# Tuning a minibinder against a sulfocyanin-like protein

The target is a bacterial sulfocyanin-like C-terminal domain-containing protein: MMGGVAPMGVSLSATPASVKSGTITFEATNVGYLPHELVVMPAPTTGVGTRRVNADGKIDETRSLGEASTSCGAGAGSGIEPGATSWVTMSLRPGLYELVCDVPWHYAQGMVSALRVY

The starting design is a 67-residue minibinder: VSEDDLDSDGLIVVDMDELFLPGLSPEASRRILRRYRAKNAERYAAARREFRRQFREQRRARRARAQ

This is the structural model for those sequences.
Amino acid sequence: MMGGVAPMGVSLSATPASVKSGTITFEATNVGYLPHELVVMPAPTTGVGTRRVNADGKIDETRSLGEASTSCGAGAGSGIEPGATSWVTMSLRPGLYELVCDVPWHYAQGMVSALRVY
Amino acid sequence: VSEDDLDSDGLIVVDMDELFLPGLSPEASRRILRRYRAKNAERYAAARREFRRQFREQRRARRARAQ
């Protein structure tokens, strides 16, 4: 019952939300209380935030372009600890991308943001 | 050093956050999260300035080498 327990509200915001194509660096800071991840992916054709979530609360990361986790990229137990900052740099062509956290259930709770590359 | 340094590379600043903390009231959650952000802001400002300085220098050197 959502009213009796505060839902675990999570958010991921990116500034700016649009950028010229080229070499892009993501500077990701966890200002929260839980571990998080930053994974960069092409947006699904159905729209940002519409990826299917499996029974474990995770999305399919096979289209990942890169991850700003602390040591090794994608994987269980890796991520950005509370208070920490990580980086990743990649080349992006024009298009729509989504920035996601794939800690279990965080994407389903809306931990995703759009990035337009022009 | 030129307009080329501003033209082709971008920086996206991403913040990751919770709106509610388990076991805490909404008010207590907001106070704790606000304090976390305040504590990290000064360190991040300094680190961002240094990172961005190094980032611009590496970018400039890379472009000069490519020419």

All structures and changes in binding described here are computed predictions, unconfirmed by measurement.

Binder residues 10 to 18 form a strand that lies between two target segments, making backbone hydrogen bonds with both. Its I12, V14 and M16 rest on largely hydrophobic target residues. A loop follows, touching target G9 and Y33, and a helix reaches across to target E27 and W87. Each step alters the best design so far, called the parent sequence.

1. M16L replaces a strand methionine lying against target L12, A28, N30, H36, I80 and M111. The variant's affinity is estimated to be close to that of the parent sequence, which stays. Leucine touches fewer residues but keeps target L12, H36, M111 and the backbone pairing, which apparently suffices.

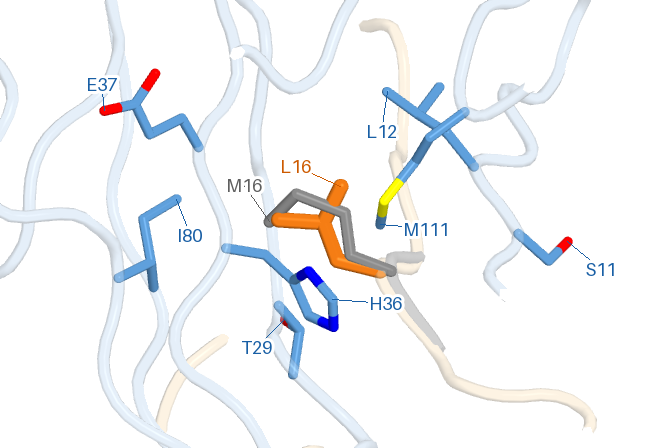
M16L near target L12, H36 and M111, with the old side chain gray, the new one orange and target residues blue. Only one of the repeated predictions is pictured each time, with dashes for its possible hydrogen bonds; only those that persist from model to model count as bonds in the text.

2. Y36L and Y44E replace helix tyrosines touching target Y33 and G83, respectively. Together they yield a binder predicted to match the parent sequence, and neither is kept. Both contacts survive and binder E44 also reaches target V31, so neither ring seems essential in this setting.

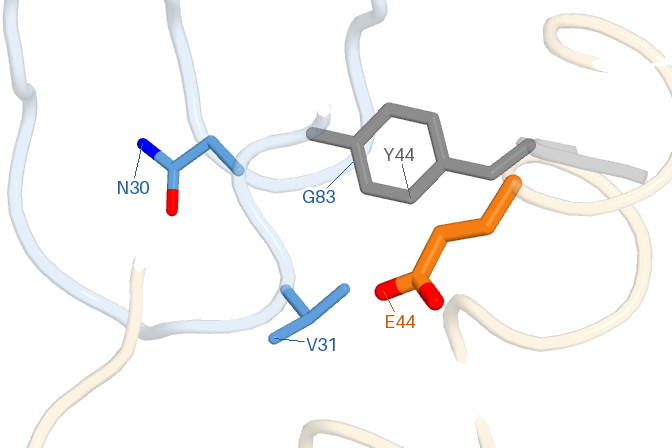
Y44E near target N30, V31 and G83, with the old binder laid onto the new pose.

3. V14I enlarges a strand valine nestled among target L12, A28 and L38. With the parent sequence as the baseline, it raises predicted affinity and is carried forward. Isoleucine also reaches target A14 and F26, while binder Y36 gains a hydrogen bond to the backbone of target G32. Either change may contribute.

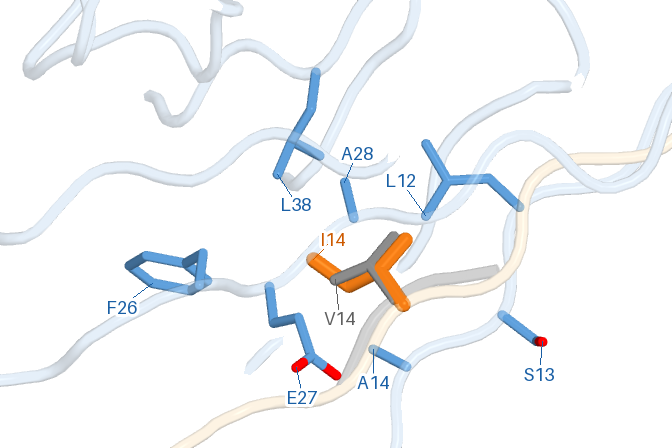
V14I among target L12, A14, F26, A28 and L38.

4. L21T replaces a loop leucine resting on target Y33. Binding afterward is predicted to be weaker, so leucine stays. Threonine still touches the ring, but probably offers it a poorer nonpolar surface.

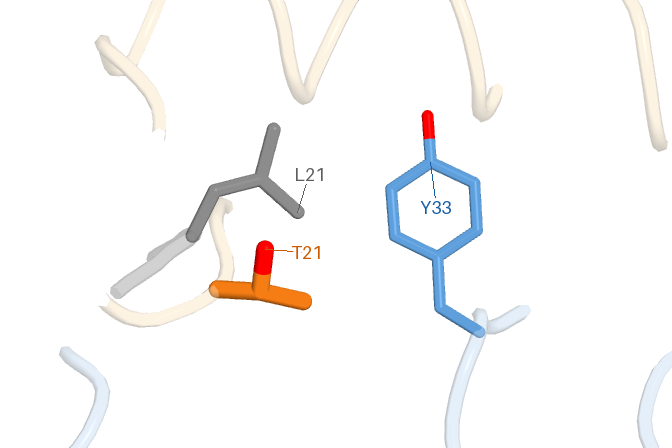
L21T beside target Y33.

5. D17N neutralizes a strand aspartate that touches target V31 and pairs with the backbone of target S11. It is worth a look because it improves modelled binding, and it joins the parent sequence. Asparagine keeps the same contacts, and binder L19 now meets target V10. Losing the charge may make this position easier to bury, though the contacts do not establish that.

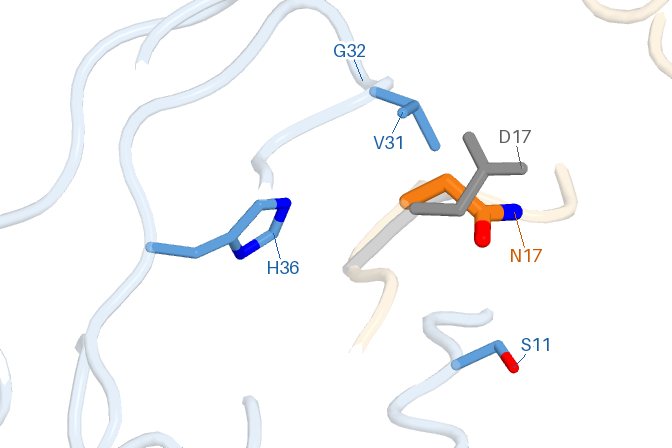
D17N near target S11 and V31.

6. L19Y replaces a loop leucine lying along target G9, V10 and S11. For this replacement, computed binding is much lower, and it is discarded. Tyrosine has the same partners, so the contacts leave the drop unexplained.

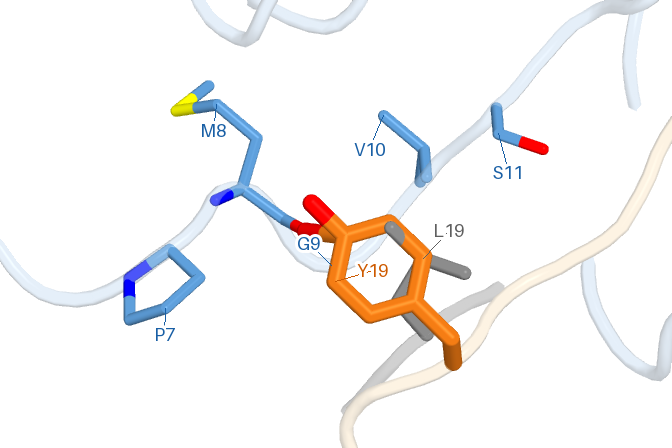
L19Y alongside target G9, V10 and S11.

7. G10F adds a ring where glycine makes only backbone hydrogen bonds, with target T23 and T25. Estimated affinity is close to that of the parent sequence, so glycine remains. Phenylalanine reaches target V19, K20 and I24, a reminder that extra contact need not bring a gain.

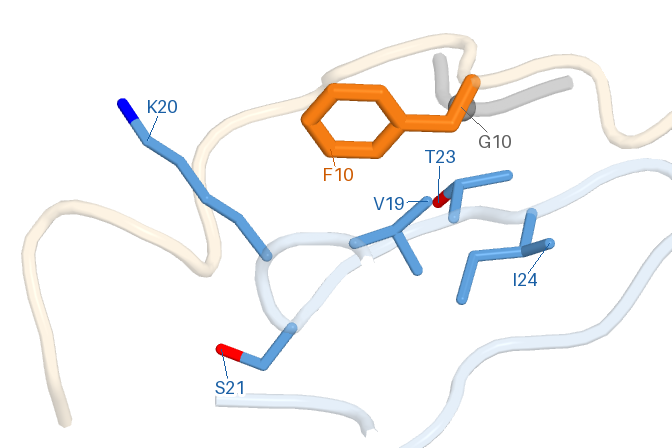
G10F near target V19, K20 and I24.

8. F20E replaces a loop phenylalanine on target G9, and A47S a helix alanine that grazes target T85. Applied together, they yield a binder predicted to be tighter, and both are kept. Glutamate stays against target G9, while serine touches target A84 and hydrogen-bonds to target T85 and the G83 backbone. These bonds plausibly help, but this step cannot divide the credit.

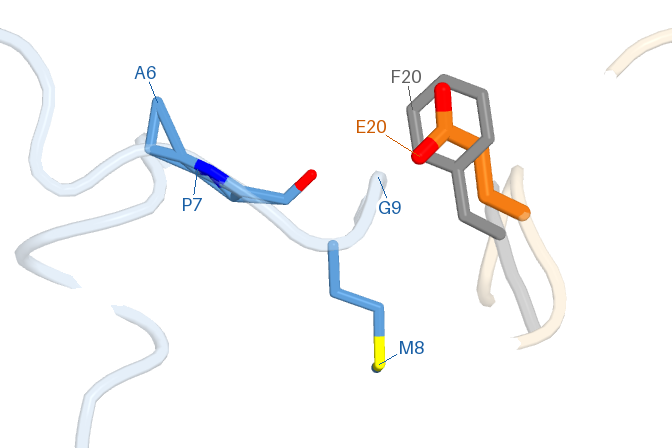
F20E beside target P7, M8 and G9.

9. E18V replaces the glutamate ending the strand, which hydrogen-bonds to target H36 and the backbone of target Y33 and L34. Relative to the parent sequence, it sharply lowers predicted affinity and is rejected. Valine still touches target Y33 and L34, but its side chain cannot form hydrogen bonds, the likely cause of the loss.

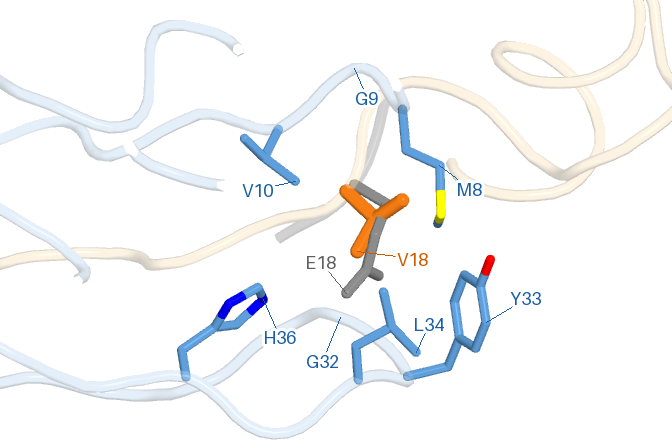
E18V near target Y33, L34 and H36.

10. L11S shortens a strand leucine leaning on target T25. Binding is expected to be about the same, and the parent sequence stands. Serine only brushes the target, suggesting that the leucine contact contributes little.

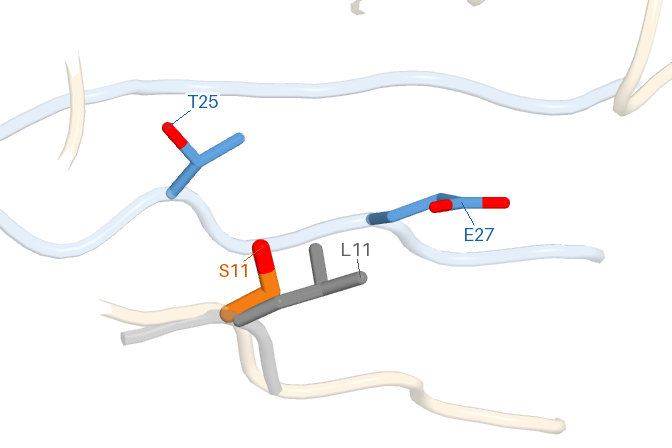
L11S near target T25 and E27.

11. Y36M replaces the helix tyrosine that now sits on target G32 and hydrogen-bonds to its backbone. It merits a look because it impairs modelled binding, and tyrosine is retained. Methionine keeps the contact without the bond. That bond appeared only in step 3, which may explain why leucine was tolerated here, alongside Y44E, in step 2.

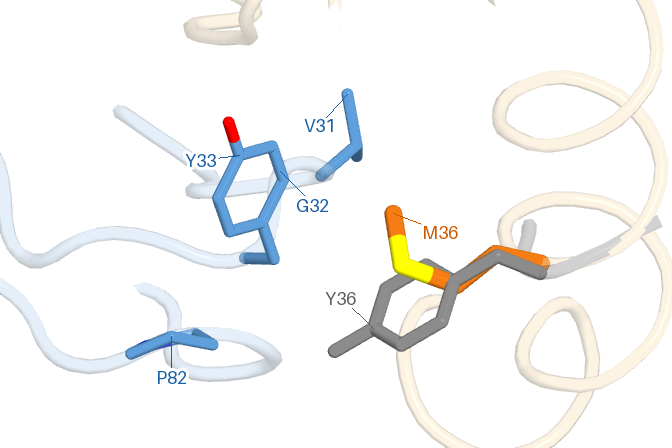
Y36M near target G32 and Y33.

12. I14Q replaces the isoleucine among target L12, A14, F26, A28 and L38, while E18V replaces the glutamate bonded to target Y33, L34 and H36. For this pair, predicted binding is far lower, and neither is kept. Glutamine loses target L12 and F26, and the glutamate's bonds vanish. E18V alone already causes a large predicted drop, so the effect of I14Q is unknown.

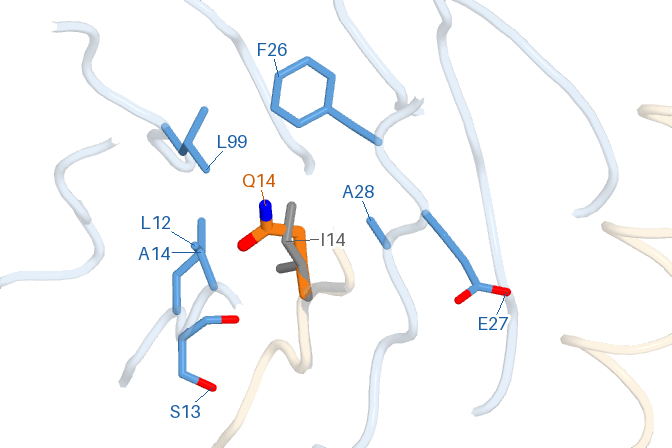
I14Q among target L12, A14, F26 and A28.

13. M16F replaces the methionine now against target L12, H36, E37, L38 and M111. The variant's affinity is estimated to be far below that of the parent sequence, so methionine stays. The ring finds plenty to touch, but the backbone bonds to target T29, V31 and G32 disappear. Unlike leucine, it probably pushes the strand out of position.

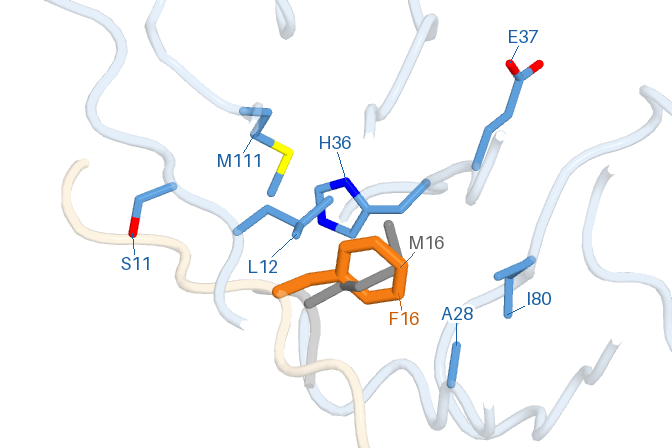
M16F among target L12, H36, I80 and M111.

14. E20V replaces the loop glutamate touching target G9. It yields a binder predicted to be looser and is dropped. Valine loses that contact and only skims target Y33. Both phenylalanine and glutamate reach target G9, so side-chain length may matter.

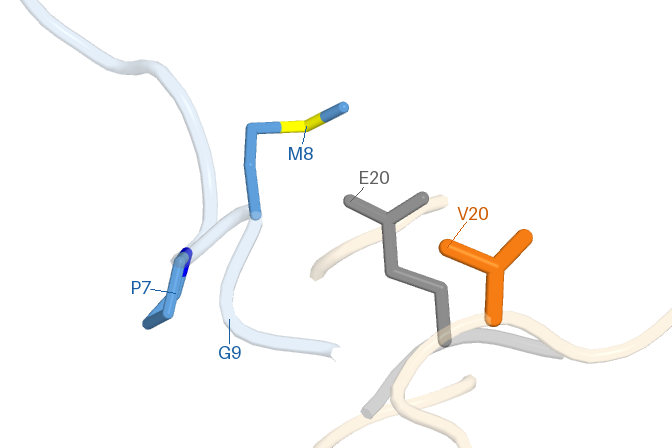
E20V beside target P7, M8 and G9.

15. I12T replaces a strand isoleucine surrounded by target A14, P16, V19, F26 and L115, and R48K a helix arginine hydrogen-bonded to target T29. Against the parent sequence, the pair lowers computed affinity and is set aside. Threonine bonds to the backbone of target P16 but loses target V19 and L115, while lysine lacks the arginine's bond. Either loss could be responsible.

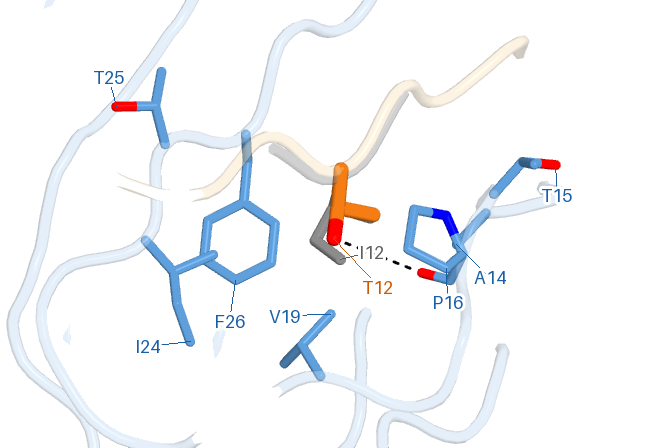
I12T near target A14, P16, V19 and F26.

16. L21E replaces the leucine on target Y33, and Q54S a helix glutamine that scarcely meets target W87. Predicted binding afterward is much weaker, and neither is kept. Glutamate hydrogen-bonds to target Y33, residue 54 has no lasting contact, and binder S47 loses its bond to target G83. Together with step 4, this suggests a nonpolar preference at position 21, although Q54S may contribute.

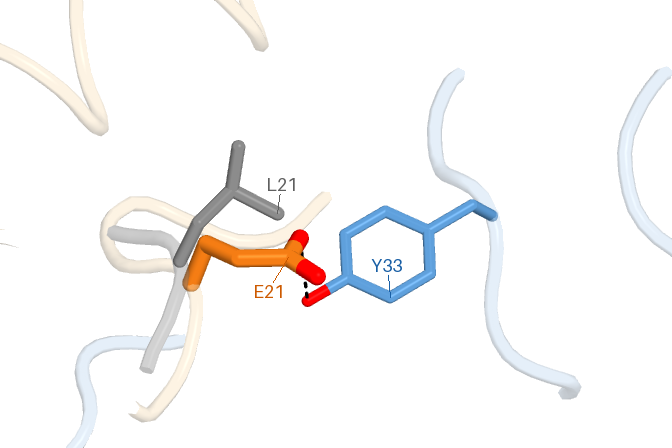
L21E beside target Y33.

17. I14T returns to the isoleucine contacting target L12, A14, F26, A28 and L38. It deserves a look because it hardly moves modelled binding, and isoleucine remains. Threonine loses target L12, F26 and A28 but adds a hydrogen bond to the backbone of target E27, which may compensate.

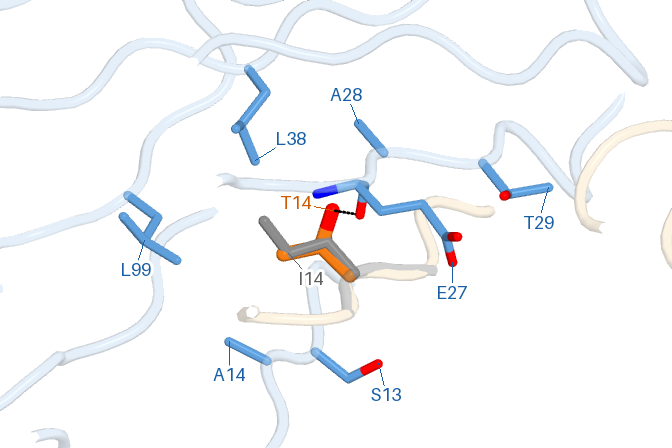
I14T near target A14, E27 and L38.

18. I12V trims the isoleucine touching target A14, P16, V19, F26 and L115, while N17D restores aspartate beside target S11 and V31. For this pair, predicted binding is lower, and both are discarded. Valine's side chain retains only target F26 and L115, while residue 17 keeps its contacts. Reversing step 5 probably costs something, so valine's share is uncertain.

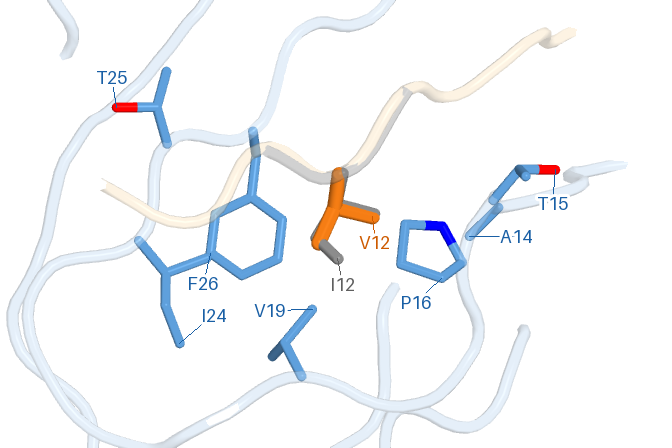
I12V near target A14, P16, V19 and F26.

The best design carries V14I, D17N, F20E and A47S. Its interface is confidently modelled, and it is predicted to bind far better than the start: VSEDDLDSDGLIVIDMNELELPGLSPEASRRILRRYRAKNAERYAASRREFRRQFREQRRARRARAQ

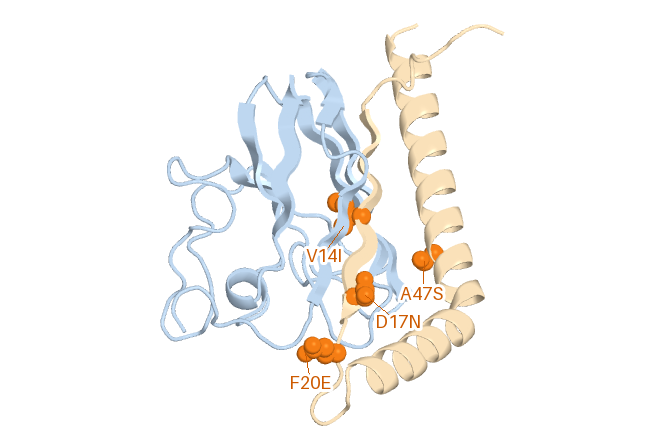
The final complex, with the target pale blue, the binder pale orange and side chains that differ from the start as orange spheres.

For this target, the predictions favor a binder strand paired along both edges, with isoleucine at 12, isoleucine or threonine at 14, and methionine or leucine at 16. They prefer neutral asparagine to aspartate at 17, and strongly favor a glutamate at 18 that bonds to the target loop around Y33. Beyond the strand, they favor leucines at 19 and 21, a hydrogen-bonding tyrosine at 36, and glutamate at 20 together with serine at 47. Binder positions 10 and 11 appear tolerant. The predictions argue against aromatic bulk at 16 or 19, valine at 18 or 20, and polar side chains at 21.